The target was a YCII-related domain-containing protein from Bacillales. Its binding site was mostly helical, mixing charged, polar and hydrophobic side chains, and took in a loop and a strand. The binder was a nanobody, whose three variable loops are called CDR1, CDR2 and CDR3.

Target sequence: MNYIVALMKTVDKAKDNEILEEHIEYLNRQIEKGNILAKGPFTDHSGGFIIFGVKTMEEAQQIAGQDPAALNKTREFTFKEWKCSIEIDTKGIMHD

Starting nanobody sequence: QVQLQESGGGLVQPGGSLRLSCAASGFTFDIFAMSWVRQAPGEGREWVSAISGDSIYAYYADSVKGRFTIARDNVKNTLYLLMDSLKSDDTAVYYCARIFWGKTFDRIYDIWGQGTQVTVSS

This is the structural model for those sequences.
């Protein structure tokens, strides 16, 4: 299954800390909409990782471009198309 | 015919207030983050503020924090900058600009208005 993913590298730590709660809030909203399947910080605090639920690179970049971290230039985003060996299933999401 | 057109600039005394407007046309306004950018005489362009397309997130340069407020009306396709407690250092041409993300995810301003002059002088 092909997914769009982003690696975030924190490049302005002080400013990133100021907007961190808004960044997390934004990503959580995108998960609720199904635009993001998974996200999380790296344990070395260098940044984080996002797996998108949208189908195209352009859609993923549009979503990332509205992130407080992008708007404040506190993180660099690197995008890749990823051939995942499994289909990612976000269990616990109720659909009709 | 993608256009941005600023208005509301003028001459104001220190401590005064102004409201800048930027009318957007020819594109779907609410899906783009927008910025105000200013240029003082003899200086490079300085980022002032940005707002997300849905209006939820707004950010400011340290030099204007607490004095300026960015807002947008996505029904009227208009961006605003409410400027309070103006100082002589705020004298500049103020531009509204559309934020665009290039293929390498670099922030660029692909659409600019003509600018509106703000002069803070006694």
């Amino acid at each position: 299954m092909n997914y769009i993913v982003a690696l975030m590298k924190t490049v302005d730590k002080a400013k990133d800390n100021e907007i961190l709660e808004e960044h997390i809030e934004y990503l959580n909203r995108q998960i609720e909409k199904g635009n993001i399947l998974a996200k999380g910080p790296f344990t070395d605090h260098s940044g984080g990782f996002i797996i998108f639920g949208v189908k195209t690179m352009e859609e993923a970049q549009q979503i990332a471009g509205q992130d407080p971290a992008a708007l404040n230039k506190t993180r660099e985003f690197t995008f890749k198309e990823w051939k995942c060996s499994i289909e990612i299933d976000t269990k616990g999401i109720m659909h009709d | 015919q993608v256009q941005l057109q600023e208005s509301g600039g003028g001459l104001v005394q220190p401590g005064g207030s102004l409201r800048l407007s930027c009318a957007a046309s020819g594109f779907t306004f609410d899906i783009f983050a927008m910025s105000w950018v200013r240029q003082a005489p003899g200086e490079g362009r300085e980022w002032v503020s940005a707002i997300s397309g849905d209006s939820i997130y707004a950010y400011y340069a340290d030099s204007v924090k607490g004095r300026f407020t960015i807002a947008r009306d996505n029904v009227k396709n208009t961006l605003y900058l409410l400027m309070d407690s103006l100082k002589s250092d705020d004298t500049a041409v103020y531009y509204c600009a559309r934020i665009f993300w290039g293929k390498t995810f670099d922030r660029i301003y692909d659409i600019w208005g003509q600018g509106t002059q703000v002069t803070v002088s006694s």

All structures and effects on binding described here were computed, not measured in a laboratory. Numbering runs sequentially along each chain rather than following an antibody scheme.

At the start, the binder's Tyr57 and Tyr59 in CDR2 lay against target Glu22 and Pro68, while its Trp101 and Phe105 in CDR3 lay against target Gly65 and Ala70. Each trial mutated the working design, meaning the best so far, and was judged against it.

## Trial 1: A33L

For A33L in CDR1, the predicted consequence was a loss in binding. Binder Ala33 had only grazed target Gln66 and Leu71. Leucine pressed against Gln66, but the binder's Tyr57 and Tyr59 lost their hydrogen bonds to target Glu25 and Glu22. The extra bulk may have shifted the nanobody, costing more than new contacts elsewhere returned. The mutation was dropped.

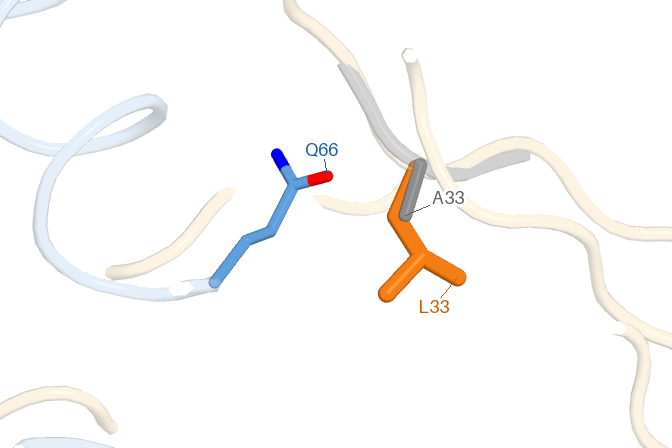
A33L beside target Gln66, with the old side chain gray, the new one orange and the target blue. In every panel, a dashed line is a polar contact in that particular model; only those that persist from model to model count as bonds in the text.

## Trial 2: G102Y/F105P

The binder bearing G102Y/F105P in CDR3 was predicted to engage the target far more tightly than the working design. Binder Phe105 had covered a largely hydrophobic patch including target Ala64, Ala70, Phe77 and Phe79. Proline instead rested on target Glu76, and the new Tyr102 made a backbone hydrogen bond to target Gln61.

Binder Trp101 left target Gly65 and took over the patch, while binder Asp54 gained a salt bridge to target Arg29. Proline restricts the backbone and may have reshaped the loop, but this trial could not apportion credit. Both mutations were carried forward.

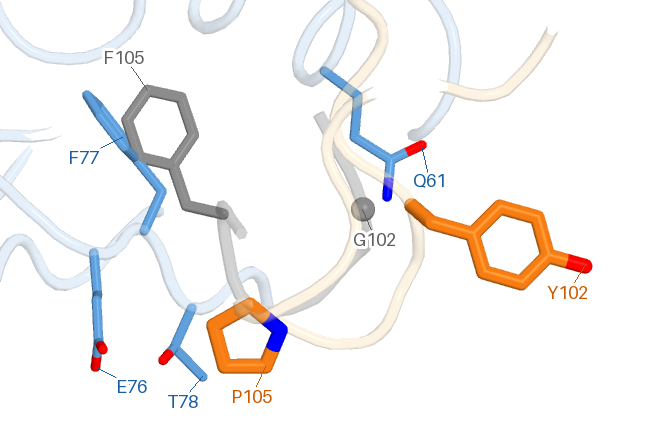
G102Y/F105P with target Gln61, Glu76, Phe77 and Thr78.

## Trial 3: Y57A

With Y57A, the modelled interaction suffered badly. Binder Tyr57 had laid its ring against target Glu22, Tyr26 and Pro68 and hydrogen-bonded to Glu25 and the Tyr26 backbone. Alanine, lacking both ring and hydroxyl, merely brushed target Leu71, which probably explains the decline. Tyrosine stayed.

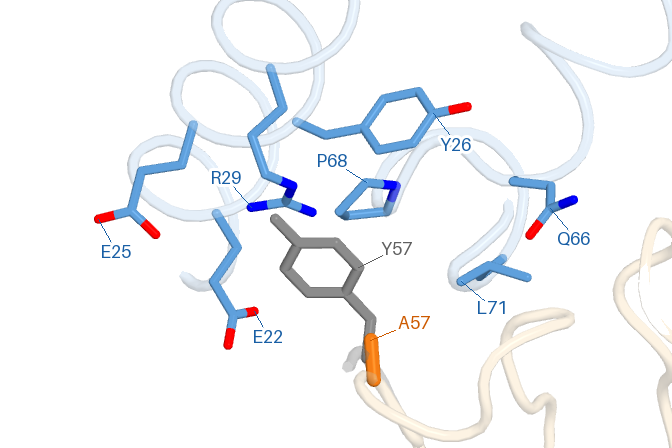
Y57A among target Glu22, Glu25, Tyr26, Pro68 and Leu71.

## Trial 4: A50M/Y59Q

Once A50M/Y59Q was in CDR2, predicted affinity was much lower. Binder Ala50 had touched target Leu71, while binder Tyr59 had nestled among target Ile19, Pro68, Leu71 and Asn72 and hydrogen-bonded to Glu22. The variant could not be placed reliably, so crowding by methionine and loss of the ring were only possible explanations. Neither mutation was kept.

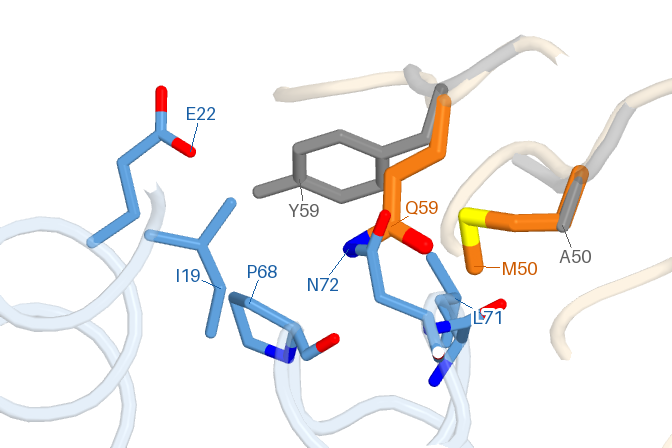
A50M/Y59Q overlaid on the earlier pose, near target Ile19, Glu22, Pro68 and Leu71.

## Trial 5: S52V/I56R

Per the model, S52V/I56R in CDR2 probably lowered affinity sharply. Valine, like serine, hardly reached target Gln66 and Leu71. Arginine formed a salt bridge with target Glu25 but also brought its positive charge against target Arg29, which isoleucine had only skimmed. The backbones of binder Ile31 and Gly53 lost hydrogen bonds to target Gln66, although that of binder Ala33 gained one. Either mutation could have been responsible, and both were dropped.

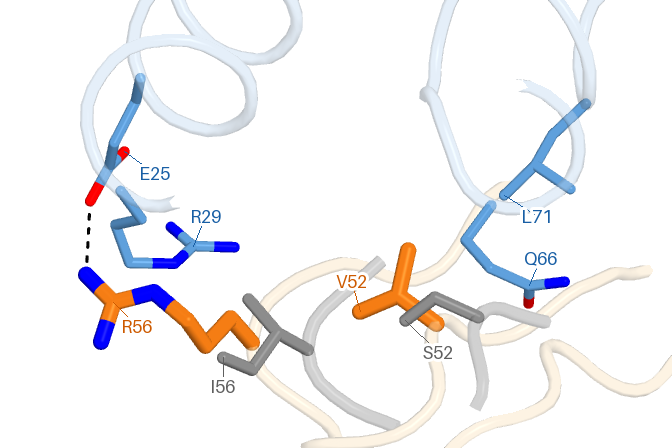
S52V/I56R with target Glu25, Arg29, Gln66 and Leu71.

## Trial 6: Y57T

Y57T brought a large predicted loss in complex formation. No dependable structure emerged to show its contacts. Threonine retains a hydroxyl but was probably too short to span the distance from target Pro68 to Glu25 as the binder's tyrosine had. The working design stood.

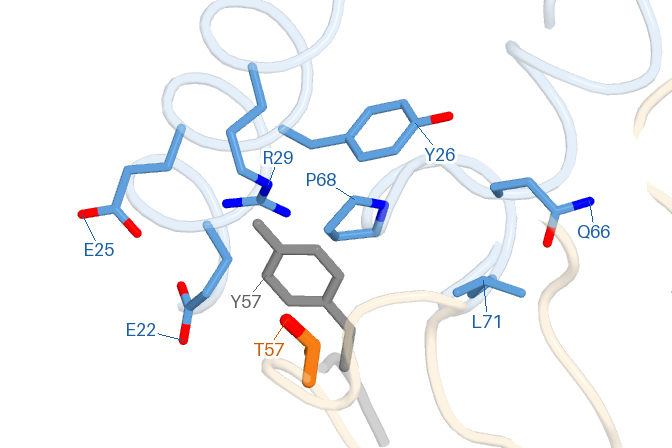
Y57T with target Glu22, Glu25, Tyr26 and Pro68.

## Trial 7: S52V

The binder bearing S52V alone was predicted to hold the target far less tightly. Its residue 52 remained at the fringe of target Gln66 and Leu71, yet binder Ala50 came away from Leu71, and binder Tyr57 from target Tyr26 and Pro68. Replacing a small polar side chain with a branched, nonpolar one may have disturbed CDR2. A large decline therefore did not require I56R, and serine was retained.

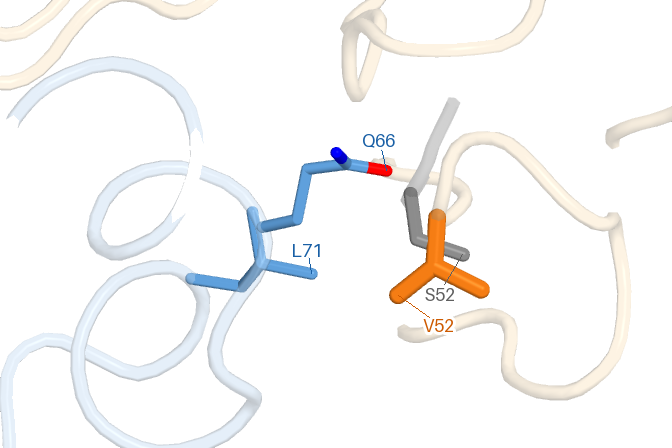
S52V near target Gln66 and Leu71.

## Trial 8: Y57R/Y59I

The computed interaction between the target and the Y57R/Y59I variant suffered greatly, and its geometry was too uncertain to interpret. The binder's tyrosines had offered flat rings to target Pro68 and hydrogen bonds to target Glu22 and Glu25. Arginine can pair with glutamate and isoleucine is hydrophobic, but together they apparently could not reproduce that fit. The pair was discarded.

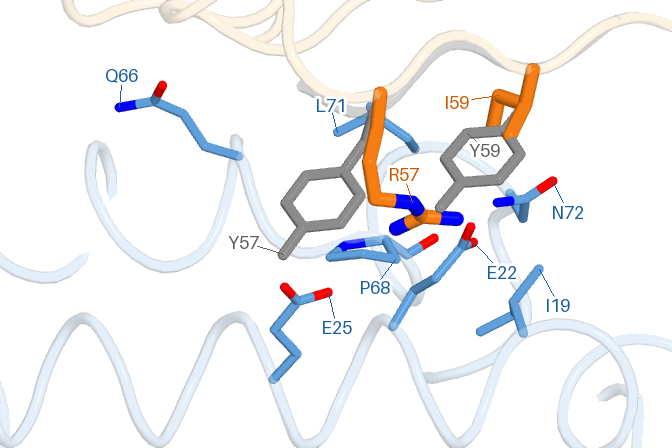
Y57R/Y59I overlaid on the earlier pose, near target Ile19, Glu22, Glu25 and Pro68.

## Trial 9: I31Q/Y59N

With I31Q/Y59N in the sequence, expected affinity was much lower. In CDR1, glutamine preserved a backbone hydrogen bond to target Gln66 but gave up isoleucine's contacts with target Gln62. Asparagine hydrogen-bonded to target Asn72 and the Leu71 backbone, without tyrosine's broad packing. Binder Tyr57 also shifted toward those residues, leaving target Glu25 and Tyr26. The new polar contacts seemingly could not compensate, though neither mutation was tested alone. Both were dropped.

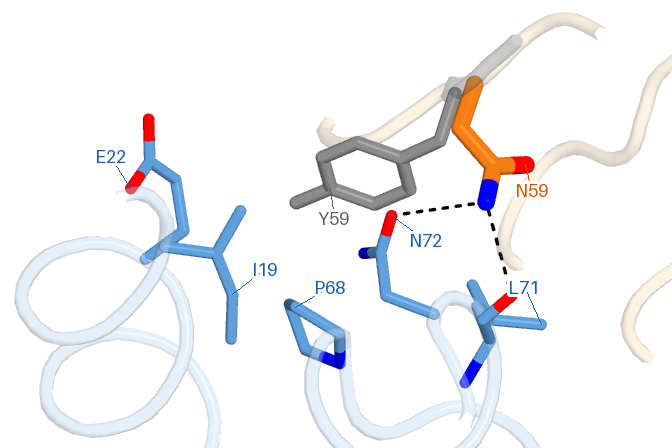
Y59N with target Ile19, Glu22, Pro68, Leu71 and Asn72.

## Trial 10: F32W

According to the model, F32W in CDR1 probably reduced affinity. Tryptophan leaned on target Gln62 as phenylalanine had, while binder Phe100 lost its contact there. The larger ring may have displaced that neighbour, but contacts also appeared elsewhere, leaving the cause unclear. Phenylalanine stayed.

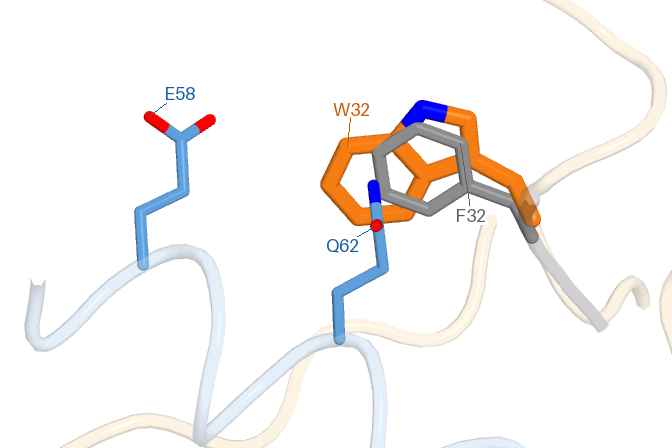
F32W beside target Glu58 and Gln62.

## Trial 11: I56Q

I56Q made essentially no difference to predicted complex formation. Binder Ile56 had scarcely met target Arg29, whereas glutamine hydrogen-bonded to it. Such a bond may yield little when it replaces bonds to water. The mutation was not adopted.

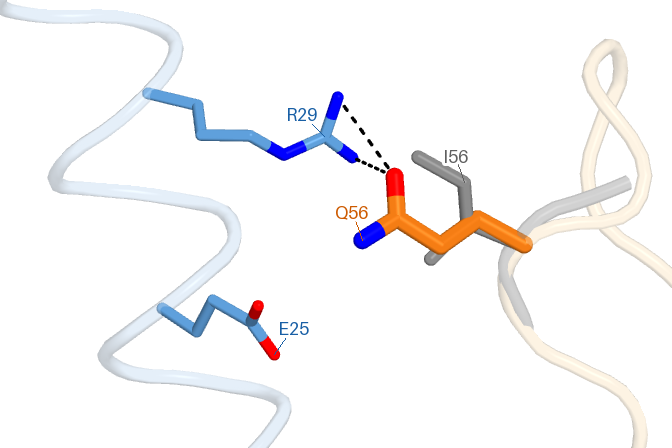
I56Q near target Glu25 and Arg29.

## Trial 12: W101L

The binder carrying W101L in CDR3 engaged the target more tightly in the model. Leucine preserved tryptophan's backbone hydrogen bond to target Gln61 and its packing against Ala64, Ala70, Phe77 and Phe79, while trading side-chain contact with Gln61 for Gly65. The smaller hydrophobic group perhaps settled more comfortably between helix and strand. W101L joined the working design.

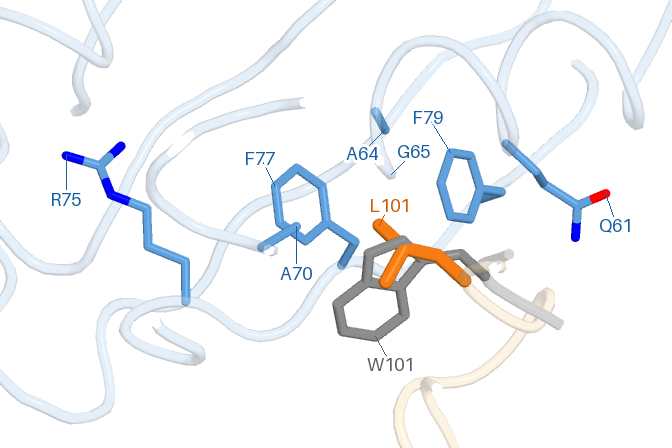
W101L among target Gln61, Ala64, Gly65, Ala70, Phe77 and Phe79.

## Trial 13: A33N

With A33N, the predicted interaction suffered severely, and no trustworthy placement was found. Binder Ala33 had by now been sitting against target Gln66 and Leu71. Since polar asparagine and, earlier, nonpolar leucine both fared poorly, limited space was the likeliest shared cause. Alanine remained.

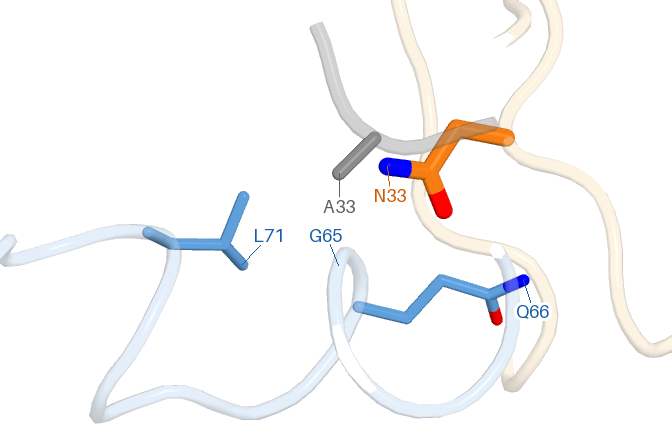
A33N with target Gly65, Gln66 and Leu71.

## Trial 14: F100S

Once F100S was in CDR3, computed affinity was lower. Binder Phe100 had rested on target Glu58 and Gln61, but serine made no lasting contact, and neighbouring Leu101 lost its backbone hydrogen bond to Gln61. Long polar side chains offer carbon surfaces for a ring to lie on, and that packing may have steadied the loop. The mutation was rejected.

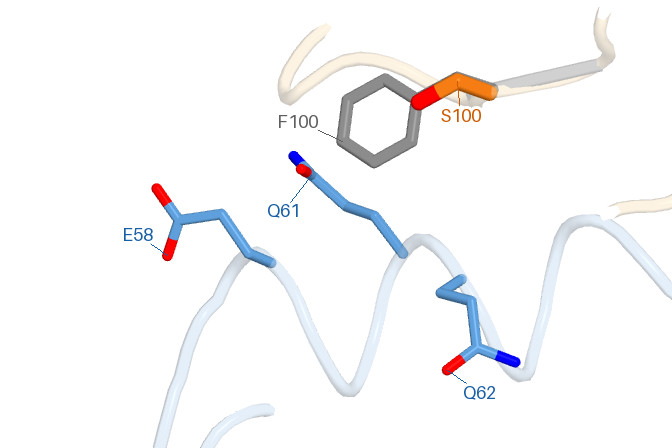
F100S beside target Glu58, Gln61 and Gln62.

## Trial 15: Y102G

Per the model, Y102G probably boosted affinity. Tyrosine and glycine alike made only glancing contact with target Gln61, Phe77 and Phe79, although binder Trp47 in the framework now reached target Lys73. The local contacts did not explain the gain, but glycine's flexibility may have eased the CDR3 turn. This return to the starting residue was kept, and it suggested that the earlier paired gain owed more to Pro105.

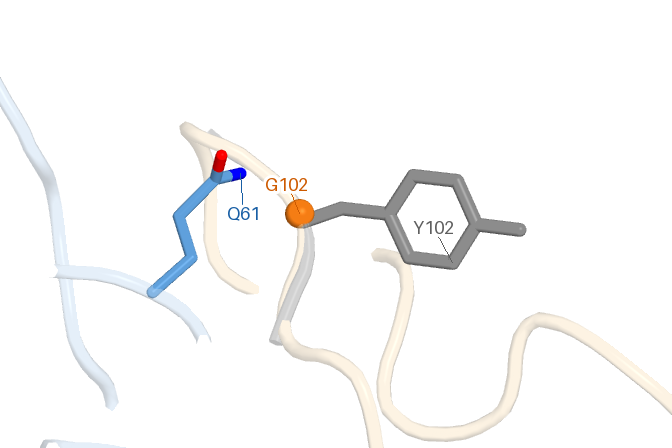
Y102G near target Gln61.

## Trial 16: F32M

For F32M, the computed effect on complex formation was negligible. Neither side chain made much contact with target Gln62 or Gln66 in this background. Binder Ala33 and Ile99 slipped off target Leu71 without evident cost. Flexible methionine seemed easier to accommodate than tryptophan had been, but the working design kept phenylalanine.

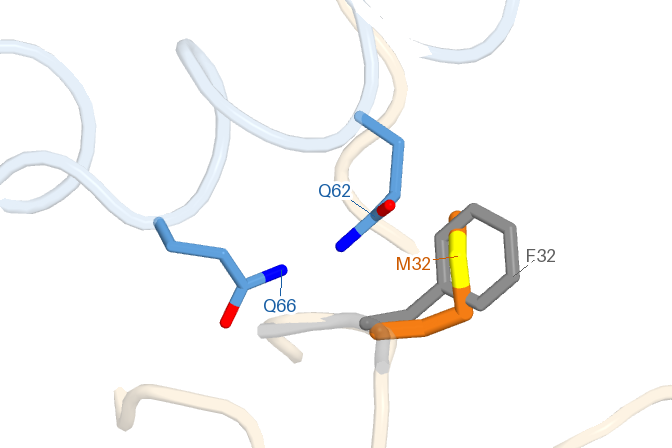
F32M with target Gln62 and Gln66.

## Trial 17: F100R/L101N

The binder bearing F100R/L101N was expected to engage the target far less tightly. Arginine retained contact with target Gln61 but not Glu58 or Gln62. Asparagine lost leucine's contacts with target Gly65 and Ala70 and placed an amide against Phe77 and Phe79. Binder Lys103 also lost its backbone pairing with target Phe79. Polar groups probably suited this surface poorly, although the two effects were not separated. Neither mutation was kept.

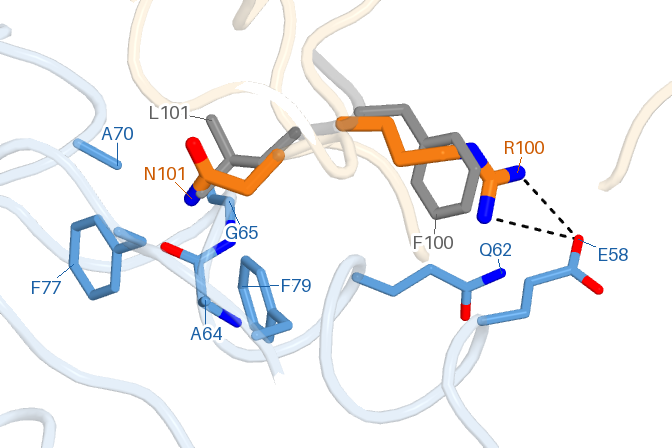
F100R/L101N among target Glu58, Gln62, Ala64, Ala70, Phe77 and Phe79.

## Trial 18: G53I/R107Q

The modelled interaction with the G53I/R107Q variant suffered heavily. In CDR2, isoleucine kept glycine's backbone hydrogen bond to target Gln66 and added packing there. However, binder Ile31 lost its packing against target Gln62, and binder Ala33 against Gln66 and Leu71. In CDR3, glutamine lacked even arginine's faint contact with target Gln61. Isoleucine may have wedged CDR1 away, though R107Q could also have contributed. Both were dropped.

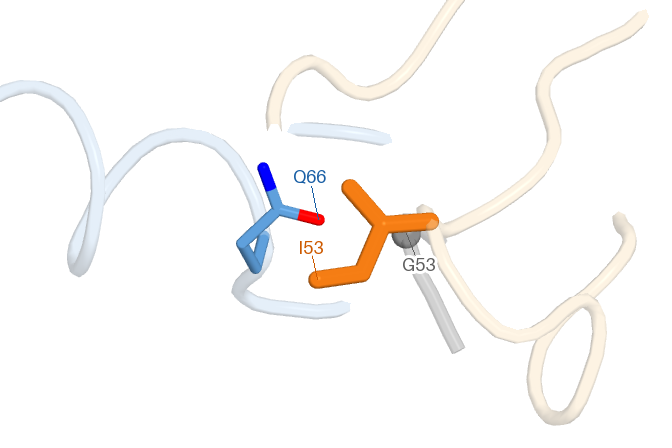
G53I beside target Gln66.

## The resulting design

The best design overall differed from the start by W101L/F105P. It was predicted to bind far better, with a confidently modelled interface.

Final sequence: QVQLQESGGGLVQPGGSLRLSCAASGFTFDIFAMSWVRQAPGEGREWVSAISGDSIYAYYADSVKGRFTIARDNVKNTLYLLMDSLKSDDTAVYYCARIFLGKTPDRIYDIWGQGTQVTVSS

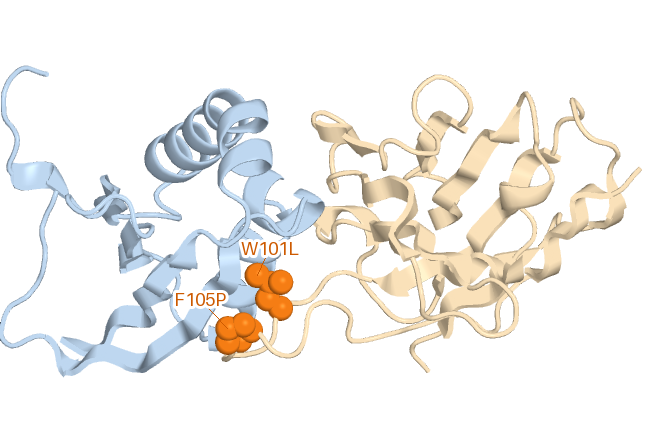
The whole final complex, with the target pale blue, the binder pale orange and its Leu101 and Pro105 side chains as orange spheres.

Against this target, the predictions favored tyrosines at binder positions 57 and 59, with rings against target Pro68 and hydrogen bonds to Glu25 and Glu22. Every variant replacing either fared far worse, although position 59 was never changed alone. In CDR3, they favored a ring at 100, a medium-sized hydrophobic side chain at 101 for the patch around target Phe77 and Phe79, glycine at 102 and, by inference, proline at 105.

Near target Gln66 and Leu71, they favored small binder residues: Ala33, Ser52 and, on the weaker evidence of paired mutations, Ala50 and Gly53. Binder position 32 tolerated methionine but not tryptophan, and 56 tolerated glutamine. The predictions argued against enlarging the small residues, putting polar side chains at 100 and 101, or accepting a new local contact at the expense of established packing and backbone hydrogen bonds.